# A nanobody at the strand surface of RimM

A phenylalanine presents its aromatic ring from a β-strand of the ribosome maturation factor RimM from Varibaculum. Around it lie neighbouring strands, a small alanine-bearing loop and several acidic side chains. A 121-residue nanobody was modelled against this site and altered in successive trials, each made from and compared with the best version so far, called the working design. All structures and binding effects described here were computed, not measured.

Target sequence: MNLGEKMDLVKVGQVGPARGLKGEVLVRPFTDYPAERFQAGATLTTAAGEEWTVASYREIKNRCCLTFSHITTREGAEDIRGTELFAPETSREDEYSPMQLEGLTVSSAEGETLGECTGLEIGGFQDRLQVTTAAGQLVEVPFVKALVTGIDLENGVITVDAPAGLF

Starting nanobody: QVQLQESGGGLVQPGGSLRLSCAASGRSFSIIIASWFRQAPGKEREFVAVALWSDGRTFYADSVQGRFTVSRDDAKNTVYLQMNSLKPEDTAVYYCAIIVDMPRRGERLYWGQGTQVTVSS

Folding the sequences together gives this model.
Amino acid sequence: MNLGEKMDLVKVGQVGPARGLKGEVLVRPFTDYPAERFQAGATLTTAAGEEWTVASYREIKNRCCLTFSHITTREGAEDIRGTELFAPETSREDEYSPMQLEGLTVSSAEGETLGECTGLEIGGFQDRLQVTTAAGQLVEVPFVKALVTGIDLENGVITVDAPAGLF
Amino acid sequence: QVQLQESGGGLVQPGGSLRLSCAASGRSFSIIIASWFRQAPGKEREFVAVALWSDGRTFYADSVQGRFTVSRDDAKNTVYLQMNSLKPEDTAVYYCAIIVDMPRRGERLYWGQGTQVTVSS
């Protein structure tokens, strides 16, 4: 690990009750991708900075059940109840939902208002930001950081650096 | 994103005092929990102190109880660690760790870069 580099860590889960006698715990997920984040071998970081390795993951009746490589008893599992689990932010967890973006003002890099976000179309290869101009024209902008350069949810502004002629 | 600025470390004699600061800056966040950890050379990082923003409760490792006090300045988004009666055993790099809530983006954990505290004659 680079000692001078700090990673942004996002909460992905919180440890719940122990299950069984061999260290399994239920985990409340805070990620839309629990099978990916909690897969065996994944490293999760606690608020205390400890790195825990997931030994196994399974879903039972829509619940996330995990074991960690260092916790093999029910007593150990009960001792970690309440622990918040963090992992590095990924591009998928960096994504915005359509509900978050709808209604936001879309502006150019120079500050010119281009229109209003009226949706985000989720595609298999490429999401598209849907912008409705003041004239009522629908313009779709590929939802990539090269073109959608800023999203400020607090001030309600999406910044787009679009090629000439797209608007 | 949130950036942490740690300060206040240095060299001090046994029995002396230092005050560490960890200032959080950024947009659209609220601090939930702020903690101090330390790591001496060749040892694992250990918990020192924590402050809970929700109700103001604080907790300390046994090794520092009664000597260290964590406090905060909500207007500045800053947590402090007042270290009194310092001992050579307190020599370590001290790290601030802050859990924040960012609306619509979830809870996030940030670590400071660390500040050296050396207690030596």
């Amino acid at each position: 690990m680079n000692l001078g580099e700090k990673m942004d860590l996002v909460k992905v889960g919180q440890v719940g009750p122990a299950r069984g006698l061999k260290g399994e715990v239920l985990v409340r997920p805070f990620t839309d991708y629990p099978a990916e984040r909690f897969q065996a071998g994944a490293t999760l970081t606690t608020a205390a900075g400890e790195e825990w390795t997931v030994a196994s993951y399974r879903e039972i009746k829509n619940r996330c059940c995990l074991t960690f490589s260092h916790i093999t008893t029910r007593e150990g599992a009960e001792d970690i109840r309440g622990t918040e689990l963090f992992a590095p932010e990924t591009s998928r967890e960096d994504e915005y939902s359509p509900m978050q973006l709808e209604g936001l003002t879309v502006s150019s890099a120079e500050g010119e208002t281009l229109g209003e976000c009226t949706g985000l179309e989720i595609g298999g290869f490429q999401d598209r930001l849907q912008v409705t101009t003041a004239a009522g024209q629908l313009v779709e902008v590929p939802f990539v950081k090269a073109l959608v350069t800023g999203i400020d949810l607090e001030n309600g502004v999406i910044t787009v650096d679009a090629p000439a002629g797209l608007f | 994103q949130v950036q942490l600025q740690e300060s206040g470390g240095g060299l001090v004699q046994p029995g002396g005092s230092l005050r560490l600061s960890c200032a959080a800056s950024g947009r659209s966040f609220s601090i939930i929990i702020a903690s101090w950890f330390r790591q001496a050379p060749g040892k694992e990082r250990e918990f020192v102190a924590v402050a809970l923003w929700s109700d103001g409760r604080t907790f300390y490792a046994d090794s520092v109880q009664g000597r260290f006090t964590v406090s905060r300045d909500d207007a500045k988004n800053t947590v402090y660690l007042q270290m009194n009666s310092l001992k050579p055993e307190d020599t370590a790099v001290y790290y601030c760790a802050i859990i924040v809530d960012m609306p619509r983006r979830g809870e996030r954990l940030y670590w400071g870069q660390g500040t050296q505290v050396t207690v030596s004659s």

Numbering runs sequentially along each chain rather than following an antibody scheme. The starting nanobody relied mainly on CDR3. Its Ile99 and Leu109 rested on that phenylalanine, RimM Phe86, while the backbones of its Glu107 and Leu109 hydrogen-bonded to those of target Lys11 and Leu9, as paired β-strands do. Framework residues Phe37 and Trp111 lay against the target loop at Ala48. Every substitution below was made in the nanobody.

## The paired strand and its neighbours

The first trial, Leu109Trp, replaced the CDR3 leucine that packed against target Leu9 and Phe86. Predicted binding was greatly reduced, and the model could no longer place the nanobody with confidence. An indole ring was probably too bulky for a position held so close to the target by backbone pairing.

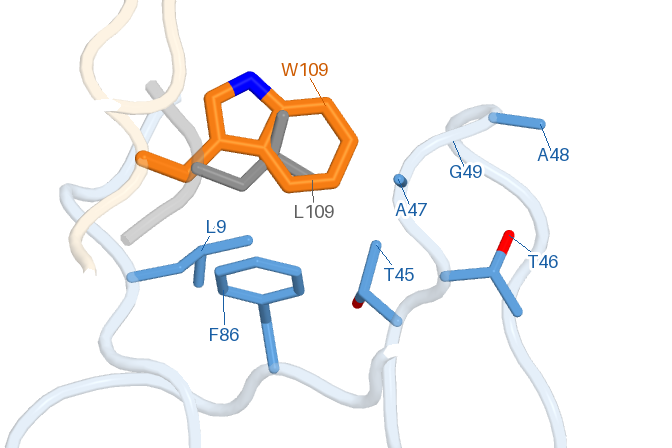
Leu109Trp near target Leu9, Ala47 and Phe86, with the old side chain gray, the new one orange and target residues blue. Only one of the repeated predictions is pictured each time, with dashes for its possible hydrogen bonds; the description keeps to bonds found in a majority of the models.

Arg108Met exchanged the adjacent arginine, which lay on target Val10 and formed a salt bridge with Glu89. The variant came out ahead in the prediction and became the working design. Methionine spread across target Asp8, Leu9, Val10 and Glu89. Elsewhere, the nanobody's Arg105 gained a salt bridge to Asp8, and its Phe37 and Leu109 reached Ala47. A flexible, nonpolar chain may have fitted the strand better, while Arg105 served the nearby acids.

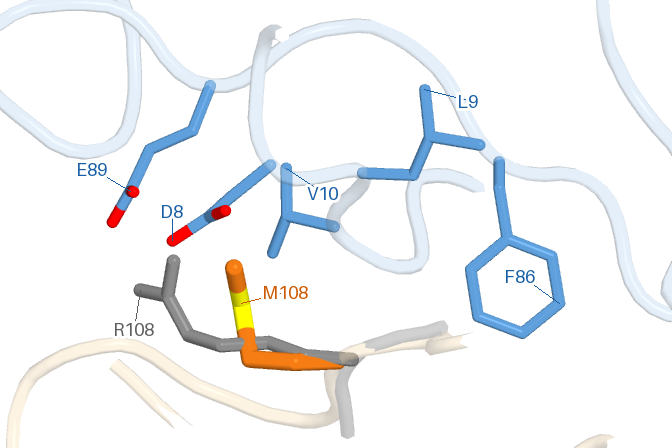
Arg108Met beside target Asp8, Leu9, Val10 and Glu89.

Ile99Tyr/Leu109Met changed both CDR3 residues that touched target Phe86. This pair was far less likely to bind, by the model, and yielded no reliable complex. The packing around the ring may have been disturbed, although this trial could not separate the two substitutions.

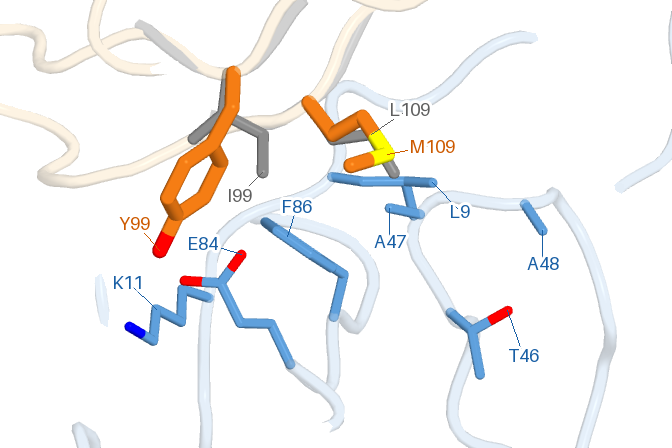
Ile99Tyr/Leu109Met overlaid on the earlier pose, near target Leu9, Ala47 and Phe86.

Arg105Ser removed the CDR3 arginine that bridged target Asp8 and Glu89. It scored far below the working design in predicted binding, with no dependable placement. Serine, short and neutral, presumably could neither reach the two carboxylates nor offset their charge.

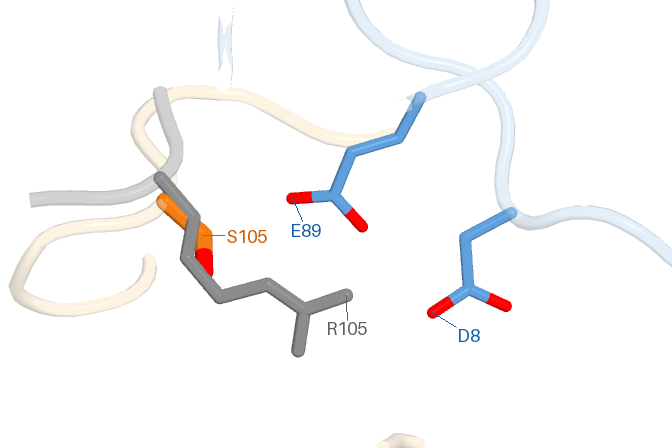
Arg105Ser overlaid on the earlier pose, with target Asp8 and Glu89.

Ile99Tyr was then tried alone, replacing the isoleucine on target Phe86. The variant was predicted to bind much worse, and its position on RimM was uncertain. Tyrosine was therefore enough to cause a loss like that of the earlier pair, perhaps because its rigid ring could not fit where a compact aliphatic group had sat.

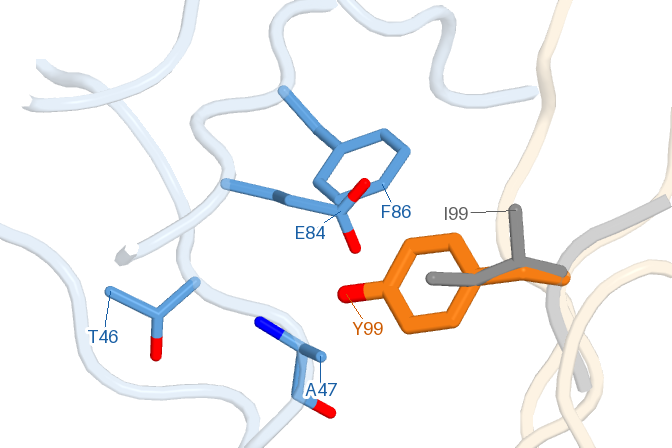
Ile99Tyr overlaid on the earlier pose, near target Ala47, Glu84 and Phe86.

Met108Leu/Leu109Gly altered the methionine lying along target Asp8 to Val10 and the leucine touching Leu9, Ala47 and Phe86. It came out far behind in the prediction, without a credible docking arrangement. Glycine offers no side chain for packing and loosens a strand, a plausible cause, but the branched leucine at 108 may also have contributed.

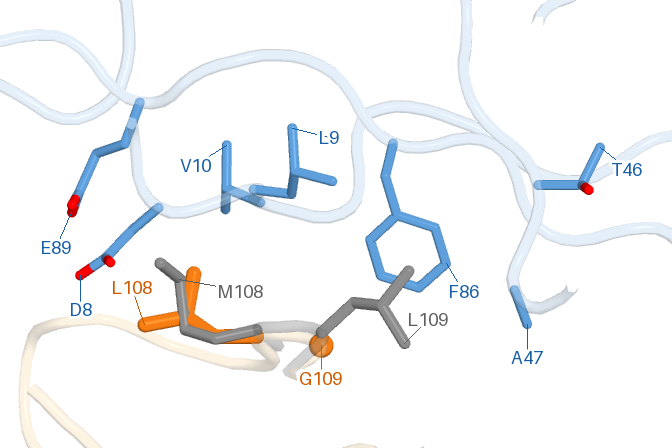
Met108Leu/Leu109Gly overlaid on the earlier pose, near target Leu9, Val10 and Phe86.

Val100Leu lengthened a CDR3 side chain that had no persistent contact with RimM. Predicted binding was essentially unchanged, and valine was retained. Leucine made no lasting contact either, and the loss of packing between the nanobody's Met108 and target Glu89 appeared to matter little.

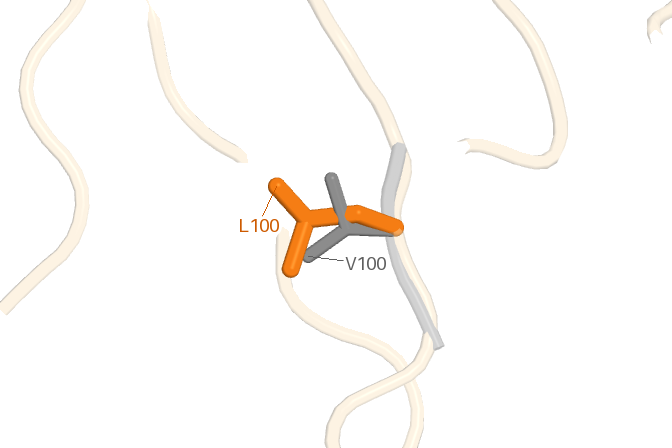
Val100Leu, with no target residue close enough to be drawn.

## The acidic edge at Asp8

Tyr110Lys replaced the CDR3 tyrosine that both packed against target Asp8 and hydrogen-bonded to it. Predicted binding was sharply reduced, and no trustworthy pose remained. Although lysine complements aspartate in charge, its flexible chain apparently could not stand in for the phenolic ring.

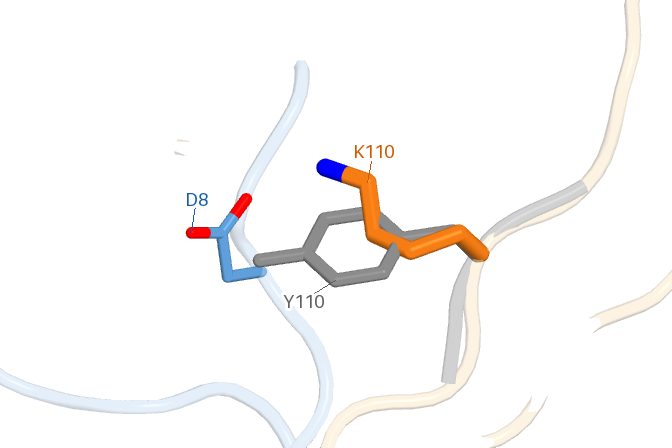
Tyr110Lys overlaid on the earlier pose, beside target Asp8.

Tyr110His put a smaller, polar ring in place of the same partner of target Asp8. This variant, too, was predicted to bind far worse and could not be placed reliably. Histidine can donate a hydrogen bond, but it may have lacked the reach and surface of tyrosine.

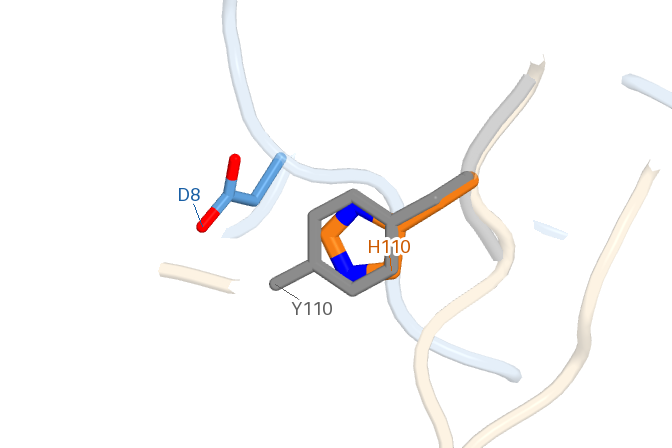
Tyr110His overlaid on the earlier pose, beside target Asp8.

Tyr110Phe removed only the hydroxyl from the ring on target Asp8. It came out behind in the prediction, though less severely than lysine or histidine. Phenylalanine merely grazed Asp8, and the nanobody's Phe37 lost contact with target Ala47. Together, the three variants suggested that the six-membered ring helped preserve the pose while the hydroxyl secured it to the aspartate.

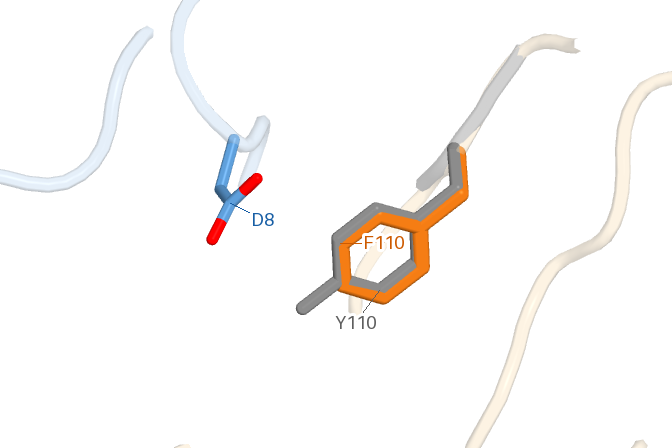
Tyr110Phe beside target Asp8.

Arg105Thr returned to the arginine shared between target Asp8 and Glu89. The model made this variant much less likely to bind and found no convincing complex. Threonine, like serine, was presumably too short and lacked the positive charge that suited the two acids.

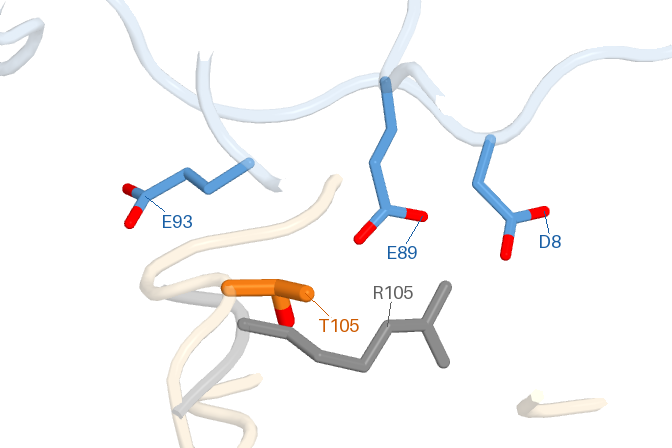
Arg105Thr overlaid on the earlier pose, near target Asp8, Glu89 and Glu93.

## CDR2 and the charged stretch of CDR3

Leu52Lys introduced a charge at a CDR2 position that made no sustained contact with the target. Predicted binding was improved, and the variant became the working design. Lysine itself did not engage RimM, but framework Arg45 gained a hydrogen bond to the backbone of target Ala48, and CDR3 Arg104 came to rest on target Gln100. The effect seemed indirect, and the contacts did not reveal how it arose.

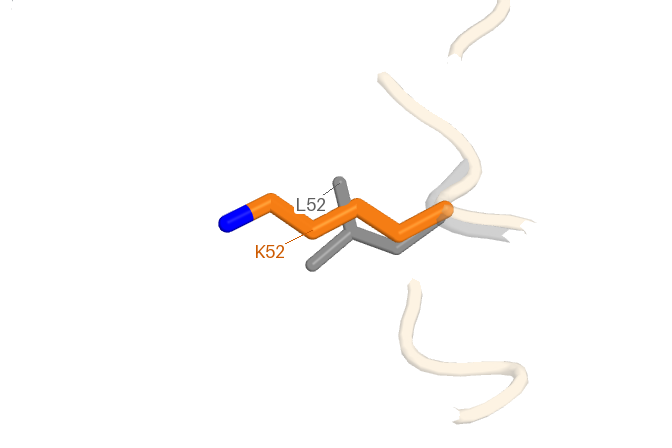
Leu52Lys, with no target residue near enough to be shown.

Arg105Thr/Glu107Trp replaced both the partner of target Asp8 and Glu89 and the glutamate that formed a salt bridge with target Lys11 while lying near the like-charged Glu84. The pair scored far below the working design in predicted binding, leaving the pose unresolved. Since Arg105Thr alone had done as much in the previous working design, the tryptophan could not be judged.

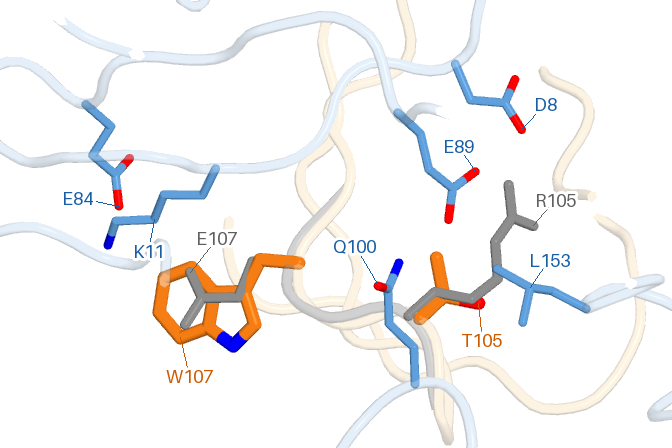
Arg105Thr/Glu107Trp overlaid on the earlier pose, near target Asp8, Lys11, Glu84 and Glu89.

## The rim near Gln100 and Glu102

Arg27Leu/Arg104Gln removed two arginines. The one in CDR1 had no regular target contact, whereas Arg104 packed against target Gln100 and Glu102 and hydrogen-bonded to the Glu102 backbone. Predicted binding was heavily reduced, and no well-defined complex emerged. The loss of Arg104's reach was the more direct explanation, but the pair also removed two positive charges from a binder facing an acidic protein.

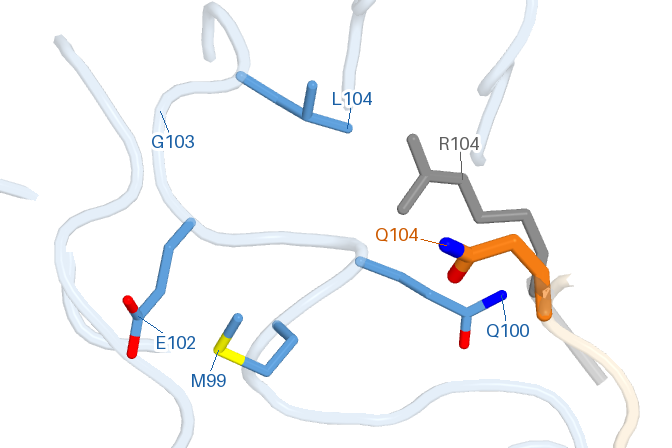
Arg104Gln near target Gln100, Glu102 and Leu104.

Arg104Phe/Tyr110Asp changed the residue touching target Gln100 and Glu102 and the tyrosine packed on Asp8. It came out far behind in the prediction, with no secure placement. Phenylalanine has no side-chain hydrogen-bond donor, and the new aspartate would have faced a like charge, so either could have been responsible.

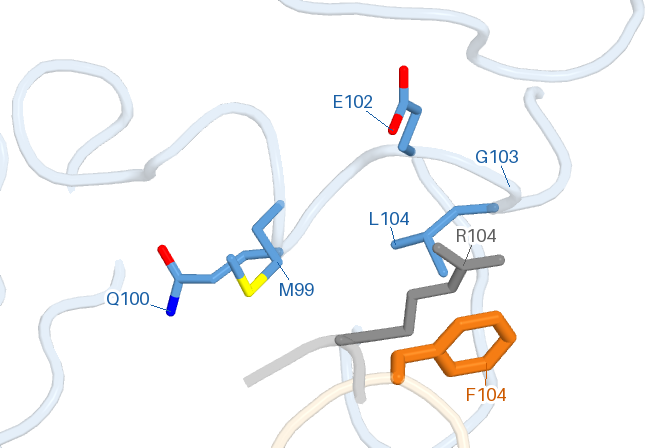
Arg104Phe overlaid on the earlier pose, near target Gln100, Glu102 and Leu104.

## The hydrophobic contact at Phe86

Arg104Phe/Leu109Asn replaced the same rim arginine along with the leucine against target Leu9, Ala47 and Phe86. The variant was predicted to bind far worse, and the model settled on no firm pose. A polar amide probably suited the nonpolar patch poorly, although its effect could not be separated from the loss of the arginine.

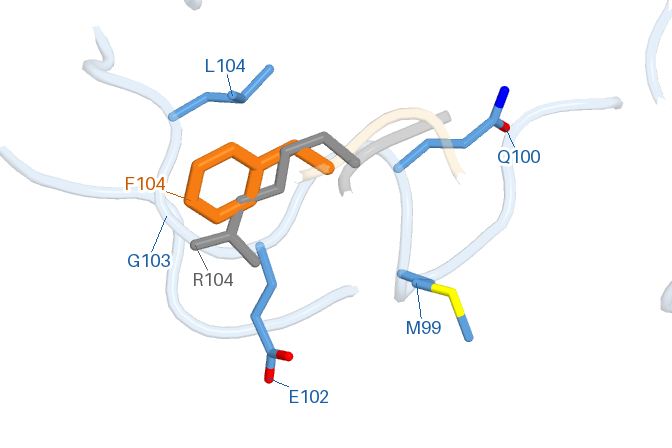
Arg104Phe, from the pair with Leu109Asn, overlaid on the earlier pose near target Gln100 and Glu102.

Ile33Asn/Leu109Ile changed a CDR1 residue that only brushed target Glu84, together with the leucine on Leu9, Ala47 and Phe86. It scored above the working design in predicted binding and was carried forward. Asn33 remained marginal to the interface. Ile109 kept the backbone hydrogen bonding to Leu9 and the packing on Ala47 and Phe86, but no longer packed against Leu9. Isoleucine's preference for β-strands may have helped, or asparagine may have suited the acidic surroundings; the contacts did not settle which.

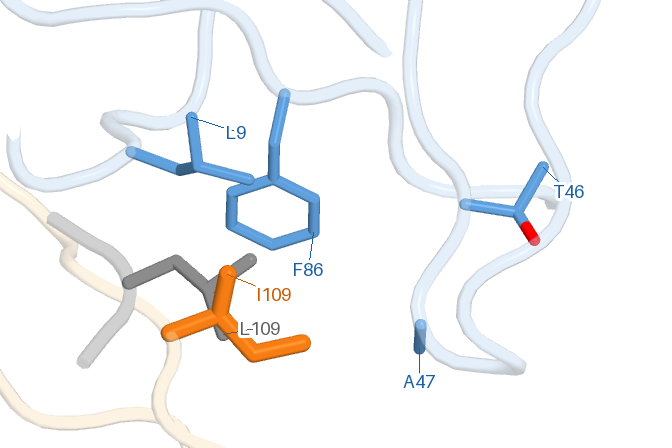
Leu109Ile near target Leu9, Ala47 and Phe86.

## The assembled interface

The best design overall carried Ile33Asn/Leu52Lys/Arg108Met/Leu109Ile. It came out far ahead of the starting nanobody in the prediction, although its modelled interface was only moderately confident.

Final nanobody: QVQLQESGGGLVQPGGSLRLSCAASGRSFSIINASWFRQAPGKEREFVAVAKWSDGRTFYADSVQGRFTVSRDDAKNTVYLQMNSLKPEDTAVYYCAIIVDMPRRGEMIYWGQGTQVTVSS

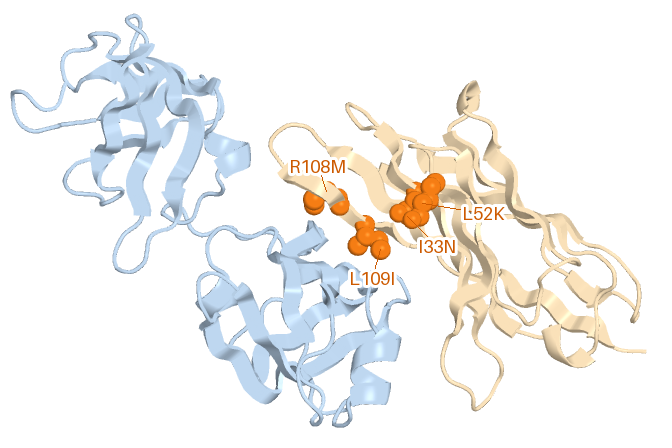
The final complex, with RimM pale blue, the nanobody pale orange and the side chains that differ from the start as orange spheres.

The predictions favored a CDR3 that paired its backbone with target Leu9 and Lys11 through positions 109 and 107, with Glu107 also forming a salt bridge to Lys11. Against target Phe86 they favored compact aliphatic side chains: isoleucine at 99 and isoleucine or leucine at 109. Methionine at 108 suited the strand around target Val10, while framework Phe37, Arg45 and Trp111 held the loop at target Ala47 and Ala48.

At the polar edges, the model preferred Arg105 between target Asp8 and Glu89, and Tyr110, with both ring and hydroxyl, on Asp8. Arg104 appeared worth keeping beside target Glu102, though it was only ever changed in pairs. Lysine at 52 was favored without a direct contact. The changes to avoid, by these predictions, were large aromatic residues at 99 or 109, short neutral ones at 105, and lysine, histidine or, less severely, phenylalanine at 110.